Shaping a helical minibinder against a diguanylate cyclase

The site on this diguanylate cyclase from Hyphomicrobiales poses a problem of mixed chemistry. It is mostly helical, with leucines, alanines and a valine interspersed among arginines and glutamates. A binder has to cover the nonpolar side chains while leaving the charged groups either a partner or access to water.

The target sequence is: MSSSNDAAHLVEALDGGADDFINKPPNRIELEARLRAAERLNQARRELVRLATCDPLTSLLNRRAWFNLATDVIATPAPHAVILFDIDHFKGVNDTYGHDGGDQVLRSVADTLAPRHLPAARVGGEEFAVLCTGRTEAAAFAEAERLRTAIAATAIRLPGGEDISVTVSLGVAQRQPDQNVDAWMKAALSLR

The starting binder, 64 residues long, is: MSLREMAEALLREVEEAAEKTRKLREYVEANPMDPEFQRDLIRRIRAVEEGQEELAEQLREMLA

Backbone model:
Amino acid sequence: MSSSNDAAHLVEALDGGADDFINKPPNRIELEARLRAAERLNQARRELVRLATCDPLTSLLNRRAWFNLATDVIATPAPHAVILFDIDHFKGVNDTYGHDGGDQVLRSVADTLAPRHLPAARVGGEEFAVLCTGRTEAAAFAEAERLRTAIAATAIRLPGGEDISVTVSLGVAQRQPDQNVDAWMKAALSLR
Amino acid sequence: MSLREMAEALLREVEEAAEKTRKLREYVEANPMDPEFQRDLIRRIRAVEEGQEELAEQLREMLA
């Protein structure tokens, strides 16, 4: 017969019925089932956060998380710039190599952003944004040129075994004091 | 529901779950059972606790 103190703690910890513990030692099957449920719930919560904040194809921030981050950033008094770019002729990539080929292009372009250590997002089907917090327009433009060159120089291995390269069209805009995020992004879009 | 509101609600849920997970670990540590089974349970409970803390930290950063 288990001690009532031990059984009462188990019932509270597992959110099970209190009456079950009085007559039993710790049930290995029940402990295992409760632990498995906790493991699954923990995994599901992580996946929910990932779905809410990340693009599933590229693992970059999604559009929603991008706009939330940018909104927080414009509340600070530092210079900020954004790089907005899209992949040239992306419809042609999909038409020629299928959606699997287009997906690999998107993943490869996103991979060029990781070494920059700047917040980056996929904000549309072939559109990407990079946030240059605390940076002047000149510094952000230099970063955009490095991105353009690096992307153009990257050989992308497609699922069918072909190597291709793509180019991007970029716009850079310094945030002006009266711009909300939408206006700021539109300014970058118009300069592409 | 805004991304902030979702993060706030999920953080509360994760913090509540972490408290229950801690109580479970303390129960398992305090109660005699098969030593190999006990060690396996504690190892797995600690892995859940680590995942909960990592997620809570991520959510707090989103809310900062």
């Amino acid at each position: 017969m288990s001690s009532s103190n031990d059984a009462a703690h188990l019932v509270e910890a597992l959110d099970g019925g209190a009456d079950d513990f009085i007559n039993k030692p710790p049930n290995r099957i029940e402990l295992e089932a409760r632990l498995r449920a906790a493991e699954r719930l923990n995994q599901a919560r992580r996946e929910l956060v990932r779905l809410a904040t990340c693009d599933p194809l590229t693992s970059l921030l999604n559009r929603r998380a991008w706009f939330n981050l940018a909104t927080d950033v414009i509340a600070t008094p530092a210079p900020h710039a954004v790089i907005l770019f899209d992949i040239d002729h992306f419809k042609g990539v999909n038409d020629t190599y299928g959606h699997d080929g287009g997906d690999q292009v998107l993943r490869s372009v996103a991979d060029t952003l990781a070494p920059r250590h700047l917040p980056a997002a996929r904000v549309g089907g072939e559109e990407f944004a990079v946030l240059c917090t605390g940076r002047t327009e000149a510094a952000a433009f230099a970063e955009a040129e490095r991105l353009r060159t690096a992307i153009a120089a990257t050989a992308i291995r497609l699922p069918g075994g072909e190597d291709i390269s793509v180019t991007v069209s970029l716009g850079v805009a310094q945030r002006q004091p009266d711009q909300n995020v939408d206006a700021w992004m539109k300014a970058a879009l118009s300069l592409r | 529901m805004s991304l902030r509101e979702m993060a706030e609600a999920l953080l509360r849920e994760v913090e509540e779950a972490a408290e229950k997970t801690r109580k479970l670990r303390e129960y398992v540590e305090a109660n005699p059972m098969d030593p190999e089974f006990q060690r396996d349970l504690i190892r797995r409970i600690r892995a859940v606790e680590e995942g909960q803390e990592e997620l809570a930290e991520q959510l707090r950063e989103m809310l900062a």

All structures and binding effects here are computed rather than measured, and may be mistaken.

The binder lays two helices against the site. Its Leu3 lies by target Ala65 at one end, its Tyr27 by target Pro26 at the other, and its Glu13 and Arg44 form salt bridges in between. Each mutant is made from, and compared with, the best design so far, called the parent. Changes always refer to the binder.

In p.Leu24Ile + p.Phe37Met, the original leucine grazes target Leu14 and Leu31, and the phenylalanine rests on target Arg28. The mutant ranks far worse and is dropped. No reliable bound structure emerges, so the cost of a β-branched residue in a helix cannot be separated from that of losing a ring.

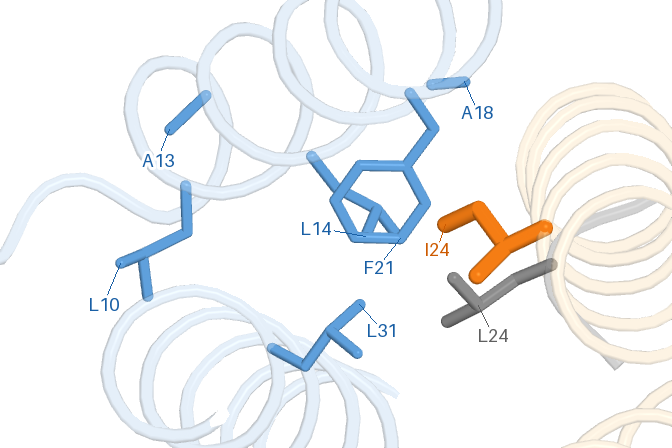
The change p.Leu24Ile, with the old side chain gray, the new one orange, and target residues including Leu10, Leu14 and Leu31 blue. Dashes in these pictures mark polar contacts in a single prediction; the discussion ignores those that don't recur across predictions.

The mutant p.Tyr27Ile + p.Phe37Gln + p.Val48Thr alters residues that touch target Leu10 and Pro26, Arg28, and Glu39, respectively. Predicted affinity falls steeply, and the binder cannot be placed with confidence. Removing two rings while adding polar groups may leave too little nonpolar contact.

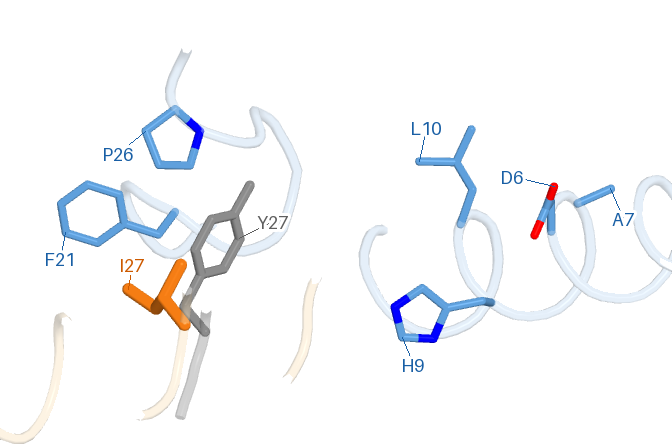
The change p.Tyr27Ile, with target Leu10, Phe21 and Pro26.

Near the binder's C terminus, p.Gln58Met + p.Met62Phe replaces two residues that brush target Val49, the methionine also reaching Thr53. The pair is computed to be strongly unfavorable and gives no dependable complex. Such faint original contacts do not explain the loss.

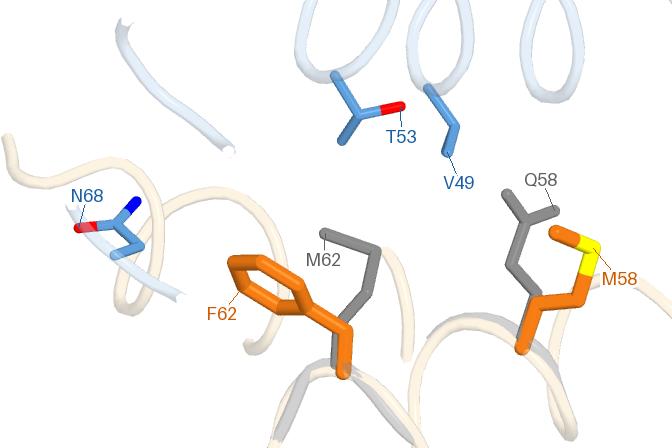
The changes p.Gln58Met + p.Met62Phe, overlaid on the parent's pose, with target Val49, Thr53 and Asn68.

The single change p.Ala7Tyr enlarges a residue that has no steady target contact. It ranks about the same and is not kept. Tyr7 hydrogen-bonds to target Thr53, and binder Met6 meets target Ala52, but the new bond may merely replace one to water.

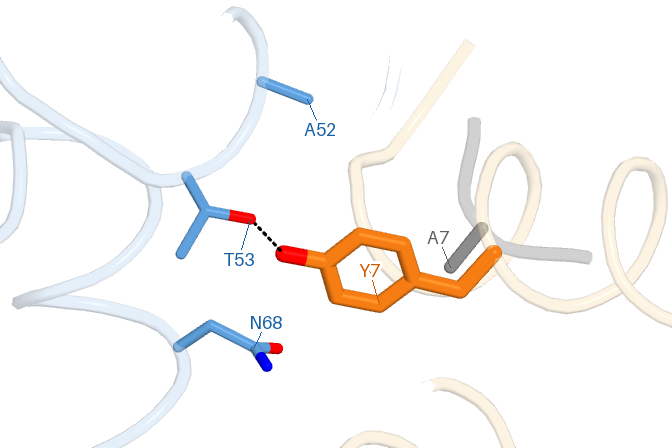
The change p.Ala7Tyr, with target Ala52, Thr53 and Asn68.

In p.Tyr27Phe + p.Arg44Phe, the tyrosine lies against target Leu10 and Pro26, while the arginine pairs with target Glu32 and Glu39 and leans on Leu35. The mutant is predicted to diminish binding greatly, and its placement is uncertain. Lost salt bridges are a plausible cause, although the missing hydroxyl may also matter.

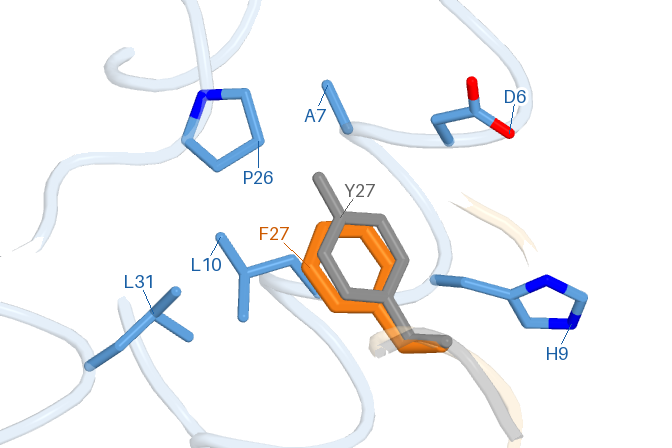
The change p.Tyr27Phe, overlaid on the parent's pose, with target Leu10, Pro26 and Leu31.

The mutant p.Tyr27Ile + p.Asn31Tyr + p.Gln58Glu replaces that same tyrosine, a loop asparagine without a steady partner, and the glutamine at the edge of target Val49. It ranks far worse, so the starting design remains the parent. With no trustworthy complex to inspect, loss of the ring at position 27 is only one candidate explanation.

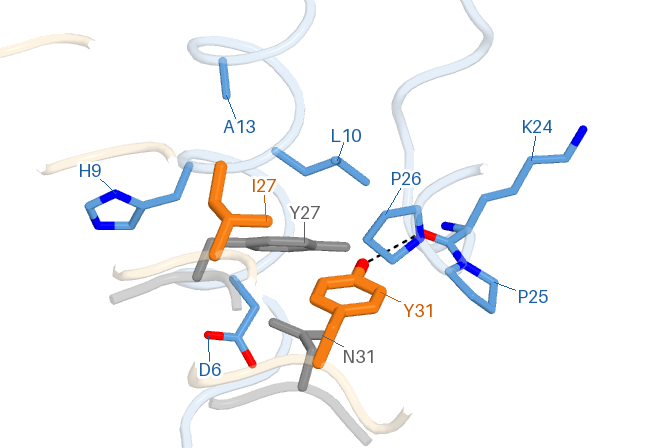
The changes p.Tyr27Ile + p.Asn31Tyr, with target Leu10, Pro25 and Pro26.

In the binder's second helix, p.Leu41Phe exchanges a leucine that sits against target Leu31. Predicted affinity rises, and this mutant becomes the parent. Phe41 spans target Leu31 and Leu35, while binder Val28 and Met33 gain contact with target Leu31, and binder Val48 with target Ala38. The broader side chain probably covers these leucines, one helical turn apart, more completely.

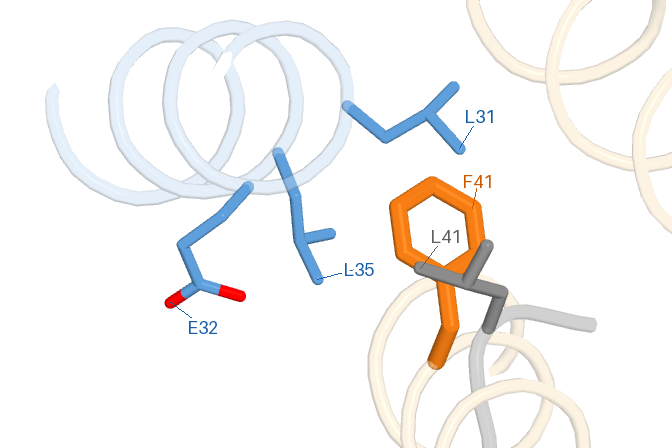
The change p.Leu41Phe, with target Leu31, Glu32 and Leu35.

In p.Ala7Tyr + p.Leu10Ile + p.Leu24Phe, binder Ala7 has no steady partner, binder Leu10 rests on target Arg45, and binder Leu24 skims target Leu10, Leu14, Leu31 and Arg34. The combination is computed to be favorable, and all three changes are carried forward. Tyr7 hydrogen-bonds to target Thr53, Ile10 touches target Arg45 and Val49, and Phe24 settles against target Leu31, Arg34 and Leu35. Among other shifts, binder Arg44 loses its salt bridge to target Glu39. Since Tyr7 alone was neutral earlier, fuller packing at position 10 or 24 is the likelier source of the gain, but neither is isolated.

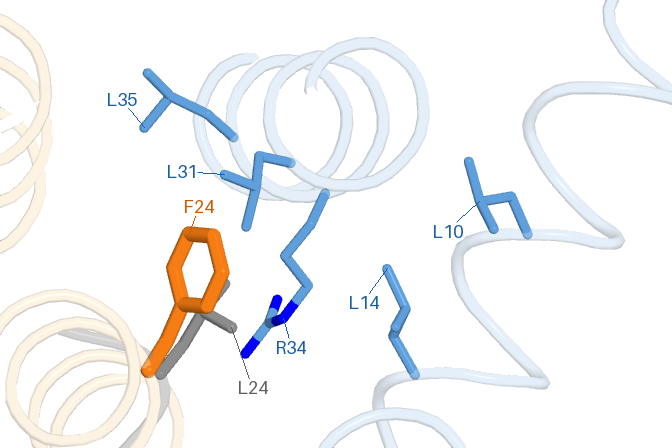
The change p.Leu24Phe, with target Leu31, Arg34 and Leu35.

The change p.Phe41Asn puts a small amide in place of the ring now touching target Leu31, Glu32 and Leu35. The mutant ranks worse. Asn41 retains only target Leu31, and binder Phe24 loses target Leu35. The salt bridge to target Glu39 returns without making up the difference, which supports the value of broad nonpolar coverage at position 41.

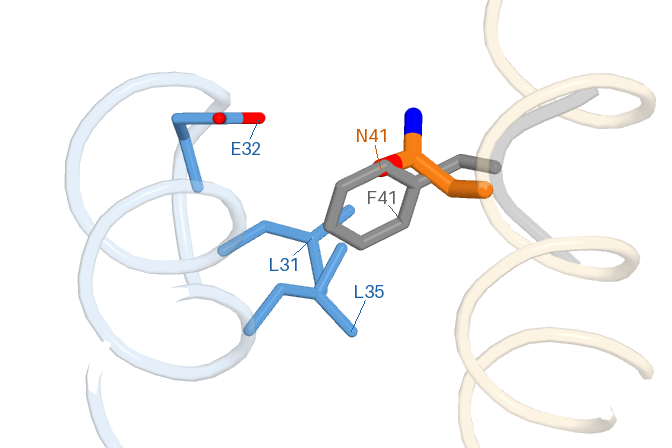
The change p.Phe41Asn, with target Leu31, Glu32 and Leu35.

With p.Leu59Phe, a ring replaces a leucine nestled against target Val49. Predicted affinity falls sharply, and no convincing bound arrangement is found. The substitution that helps at position 41 may simply lack room here.

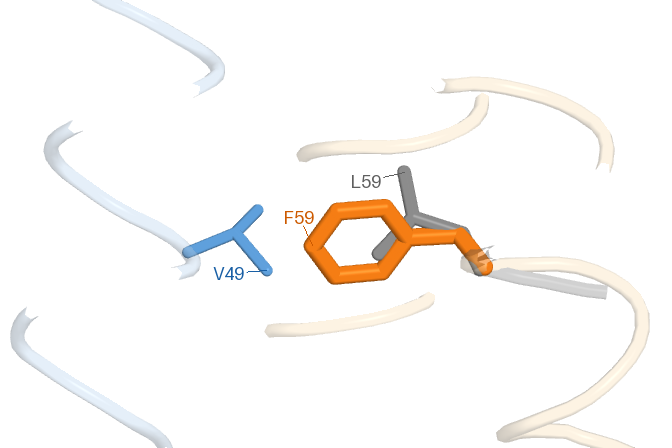
The change p.Leu59Phe, overlaid on the parent's pose, with target Val49.

The mutant p.Phe24Leu + p.Arg44Leu removes the ring on target Leu31, Arg34 and Leu35, along with an arginine that pairs with target Glu32, touches Leu35 and lies near the like-charged Arg36. It is computed to be highly unfavorable, with no reliable placement. Earlier parents dock with Leu24, so suspicion falls on losing Arg44, whose salt bridge may outweigh the nearby repulsion.

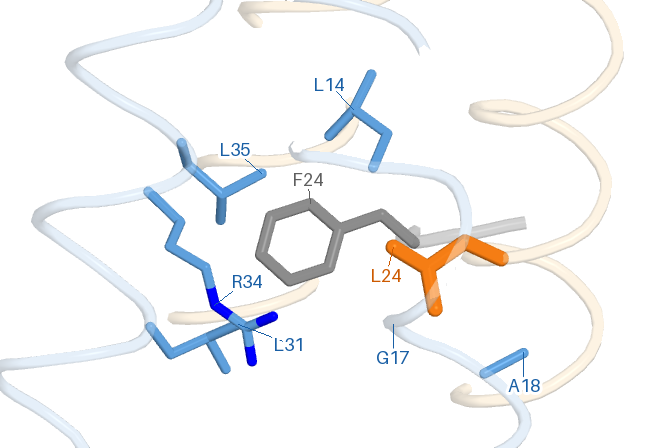
The change p.Phe24Leu, with target Leu31, Arg34 and Leu35.

In p.Phe37Tyr + p.Gly51Asn, the phenylalanine contacts target Arg28 and Leu31, and the glycine scarcely reaches target Arg46. Predicted affinity is essentially unchanged, and the parent stays. Tyr37 keeps target Arg28 and hydrogen-bonds to Glu32, Asn51 hydrogen-bonds to target Arg46, and binder Phe24 and Tyr27 pick up target Phe21. The cost of stripping water from the polar groups may cancel these gains.

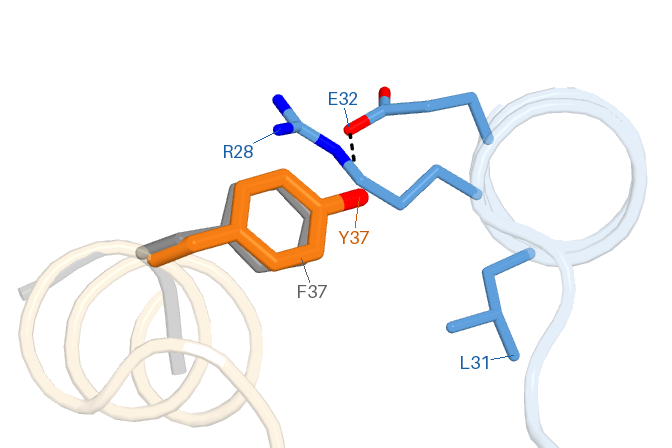
The change p.Phe37Tyr, with target Arg28, Leu31 and Glu32.

Near the binder's N terminus, p.Leu3His replaces a leucine lodged among target Ala52, Arg64, Ala65 and Asn68. It is predicted to diminish binding severely. His3 keeps only target Asn68, and hydrogen bonds vanish between the binder's Met1 backbone and target Arg64 and between binder Tyr7 and target Thr53. The flat, polar imidazole probably fits poorly and unsettles this end of the helix.

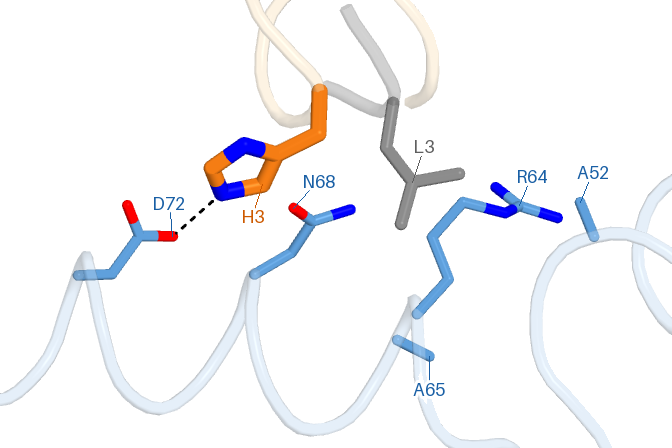
The change p.Leu3His, with target Ala52, Arg64, Ala65 and Asn68.

The mutant p.Leu3Met + p.Gln52Phe alters the same leucine and a glutamine hydrogen-bonded to target Asn42. It ranks far worse. Met3 touches only target Ala52 and Arg64, and Phe52 lies on target Ala38, Leu41 and Asn42. The hydrogen bonds to target Asn42 disappear, as do those from binder Met1 and Tyr7. Leucine's branched shape, glutamine's amide, or both may be needed.

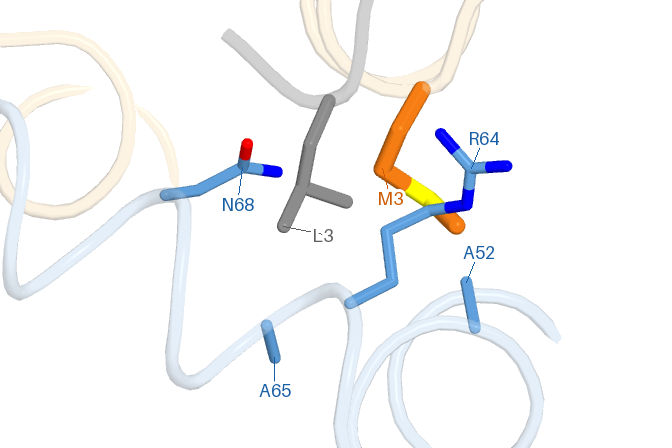
The change p.Leu3Met, with target Ala52, Arg64, Ala65 and Asn68.

In p.Ser2Pro + p.Met6Phe, the serine lightly touches target Arg64 and the methionine grazes target Ala52. The pair is predicted to boost binding and passes into the parent. Phe6 covers target Leu48 and Ala52, Pro2 stays marginal to the interface, and the distant binder residues Asn31 and Met33 gain target Pro26. The ring probably buries more nonpolar surface, though proline may also steady the start of the helix.

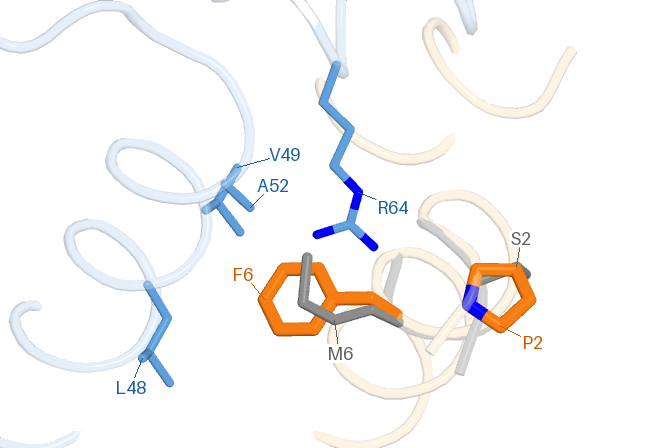
The changes p.Ser2Pro + p.Met6Phe, with the old binder overlaid on the new pose, beside target Leu48, Ala52 and Arg64.

The change p.Phe6Gln trades the ring on target Leu48 and Ala52 for a polar side chain. Predicted affinity falls a long way. Gln6 finds no steady partner, and binder Met1 and Tyr7 again lose their hydrogen bonds. Because Pro2 is still present, the result argues that Phe6 itself matters.

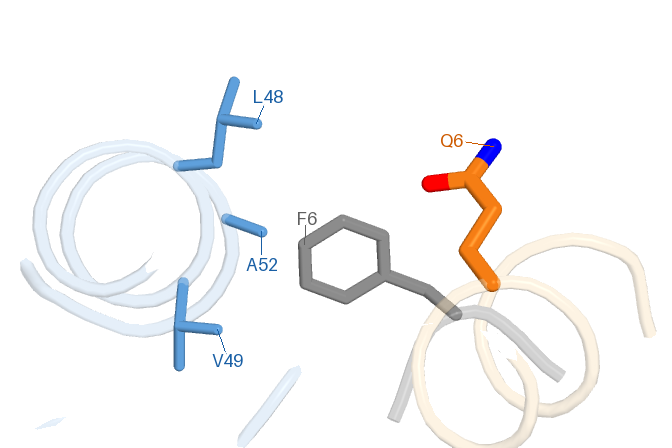
The change p.Phe6Gln, with target Leu48, Val49 and Ala52.

In p.Glu13Tyr + p.Tyr27Val, the glutamate forms a salt bridge with target Arg45, and the tyrosine contacts target Leu10, Leu14, Pro26 and Leu31. The mutant is computed to be unfavorable and is set aside. Tyr13 hardly reaches target Arg45, and Val27 has no stable contact, so lost charge pairing and lost packing could both contribute.

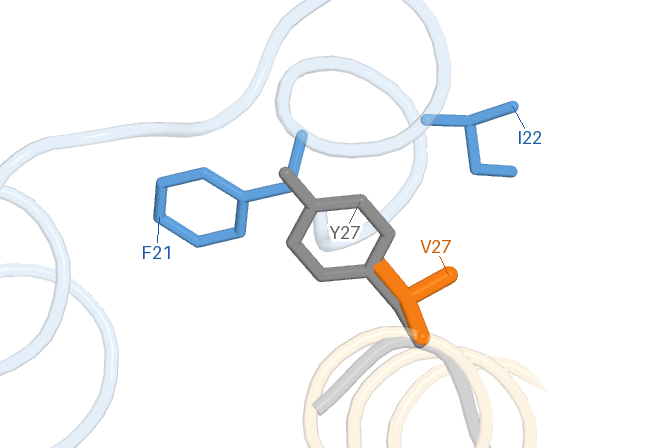
The change p.Tyr27Val, with the old binder overlaid on the new pose, beside target Phe21 and Ile22.

The best design overall is therefore p.Ser2Pro + p.Met6Phe + p.Ala7Tyr + p.Leu10Ile + p.Leu24Phe + p.Leu41Phe. It ranks far better than the start, and its interface is predicted with confidence.

Its sequence is: MPLREFYEAILREVEEAAEKTRKFREYVEANPMDPEFQRDFIRRIRAVEEGQEELAEQLREMLA

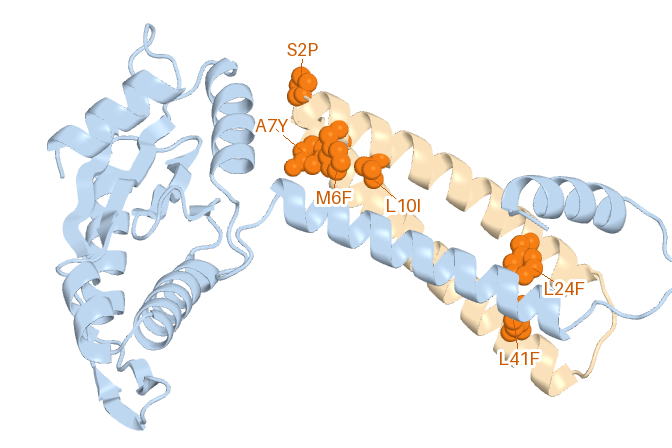
The final complex, with the target pale blue, the binder pale orange, and side chains that differ from the start as orange spheres.

The predictions favor a binder that covers the nonpolar patches at both ends of this site. At one end, aromatic residues at binder positions 24 and 41 lie over target Leu31 and Leu35, Tyr27 covers target Leu10, Leu14 and Pro26, and a ring at position 37 rests on target Arg28. At the other, binder Phe6 covers target Leu48 and Ala52, and binder Leu3 fits against target Arg64, Ala65 and Asn68. Aliphatic residues at positions 10, 55 and 59 surround target Val49. Between the ends, the favored designs keep matched polar partners: binder Glu13 with target Arg45, binder Arg44 with target Glu32, and binder Gln52 with target Asn42.

The clearest things to avoid, each predicted from a single change, are polar replacements at positions 3, 6 and 41 and phenylalanine at 59. Replacing binder Glu13, Tyr27, Arg44 or Gln52, or removing the ring at 37, also looks costly, though only combined changes support this. Extra hydrogen bonds bring little predicted benefit by themselves. The predictions instead favor larger nonpolar side chains where a hydrophobic patch is still incompletely covered.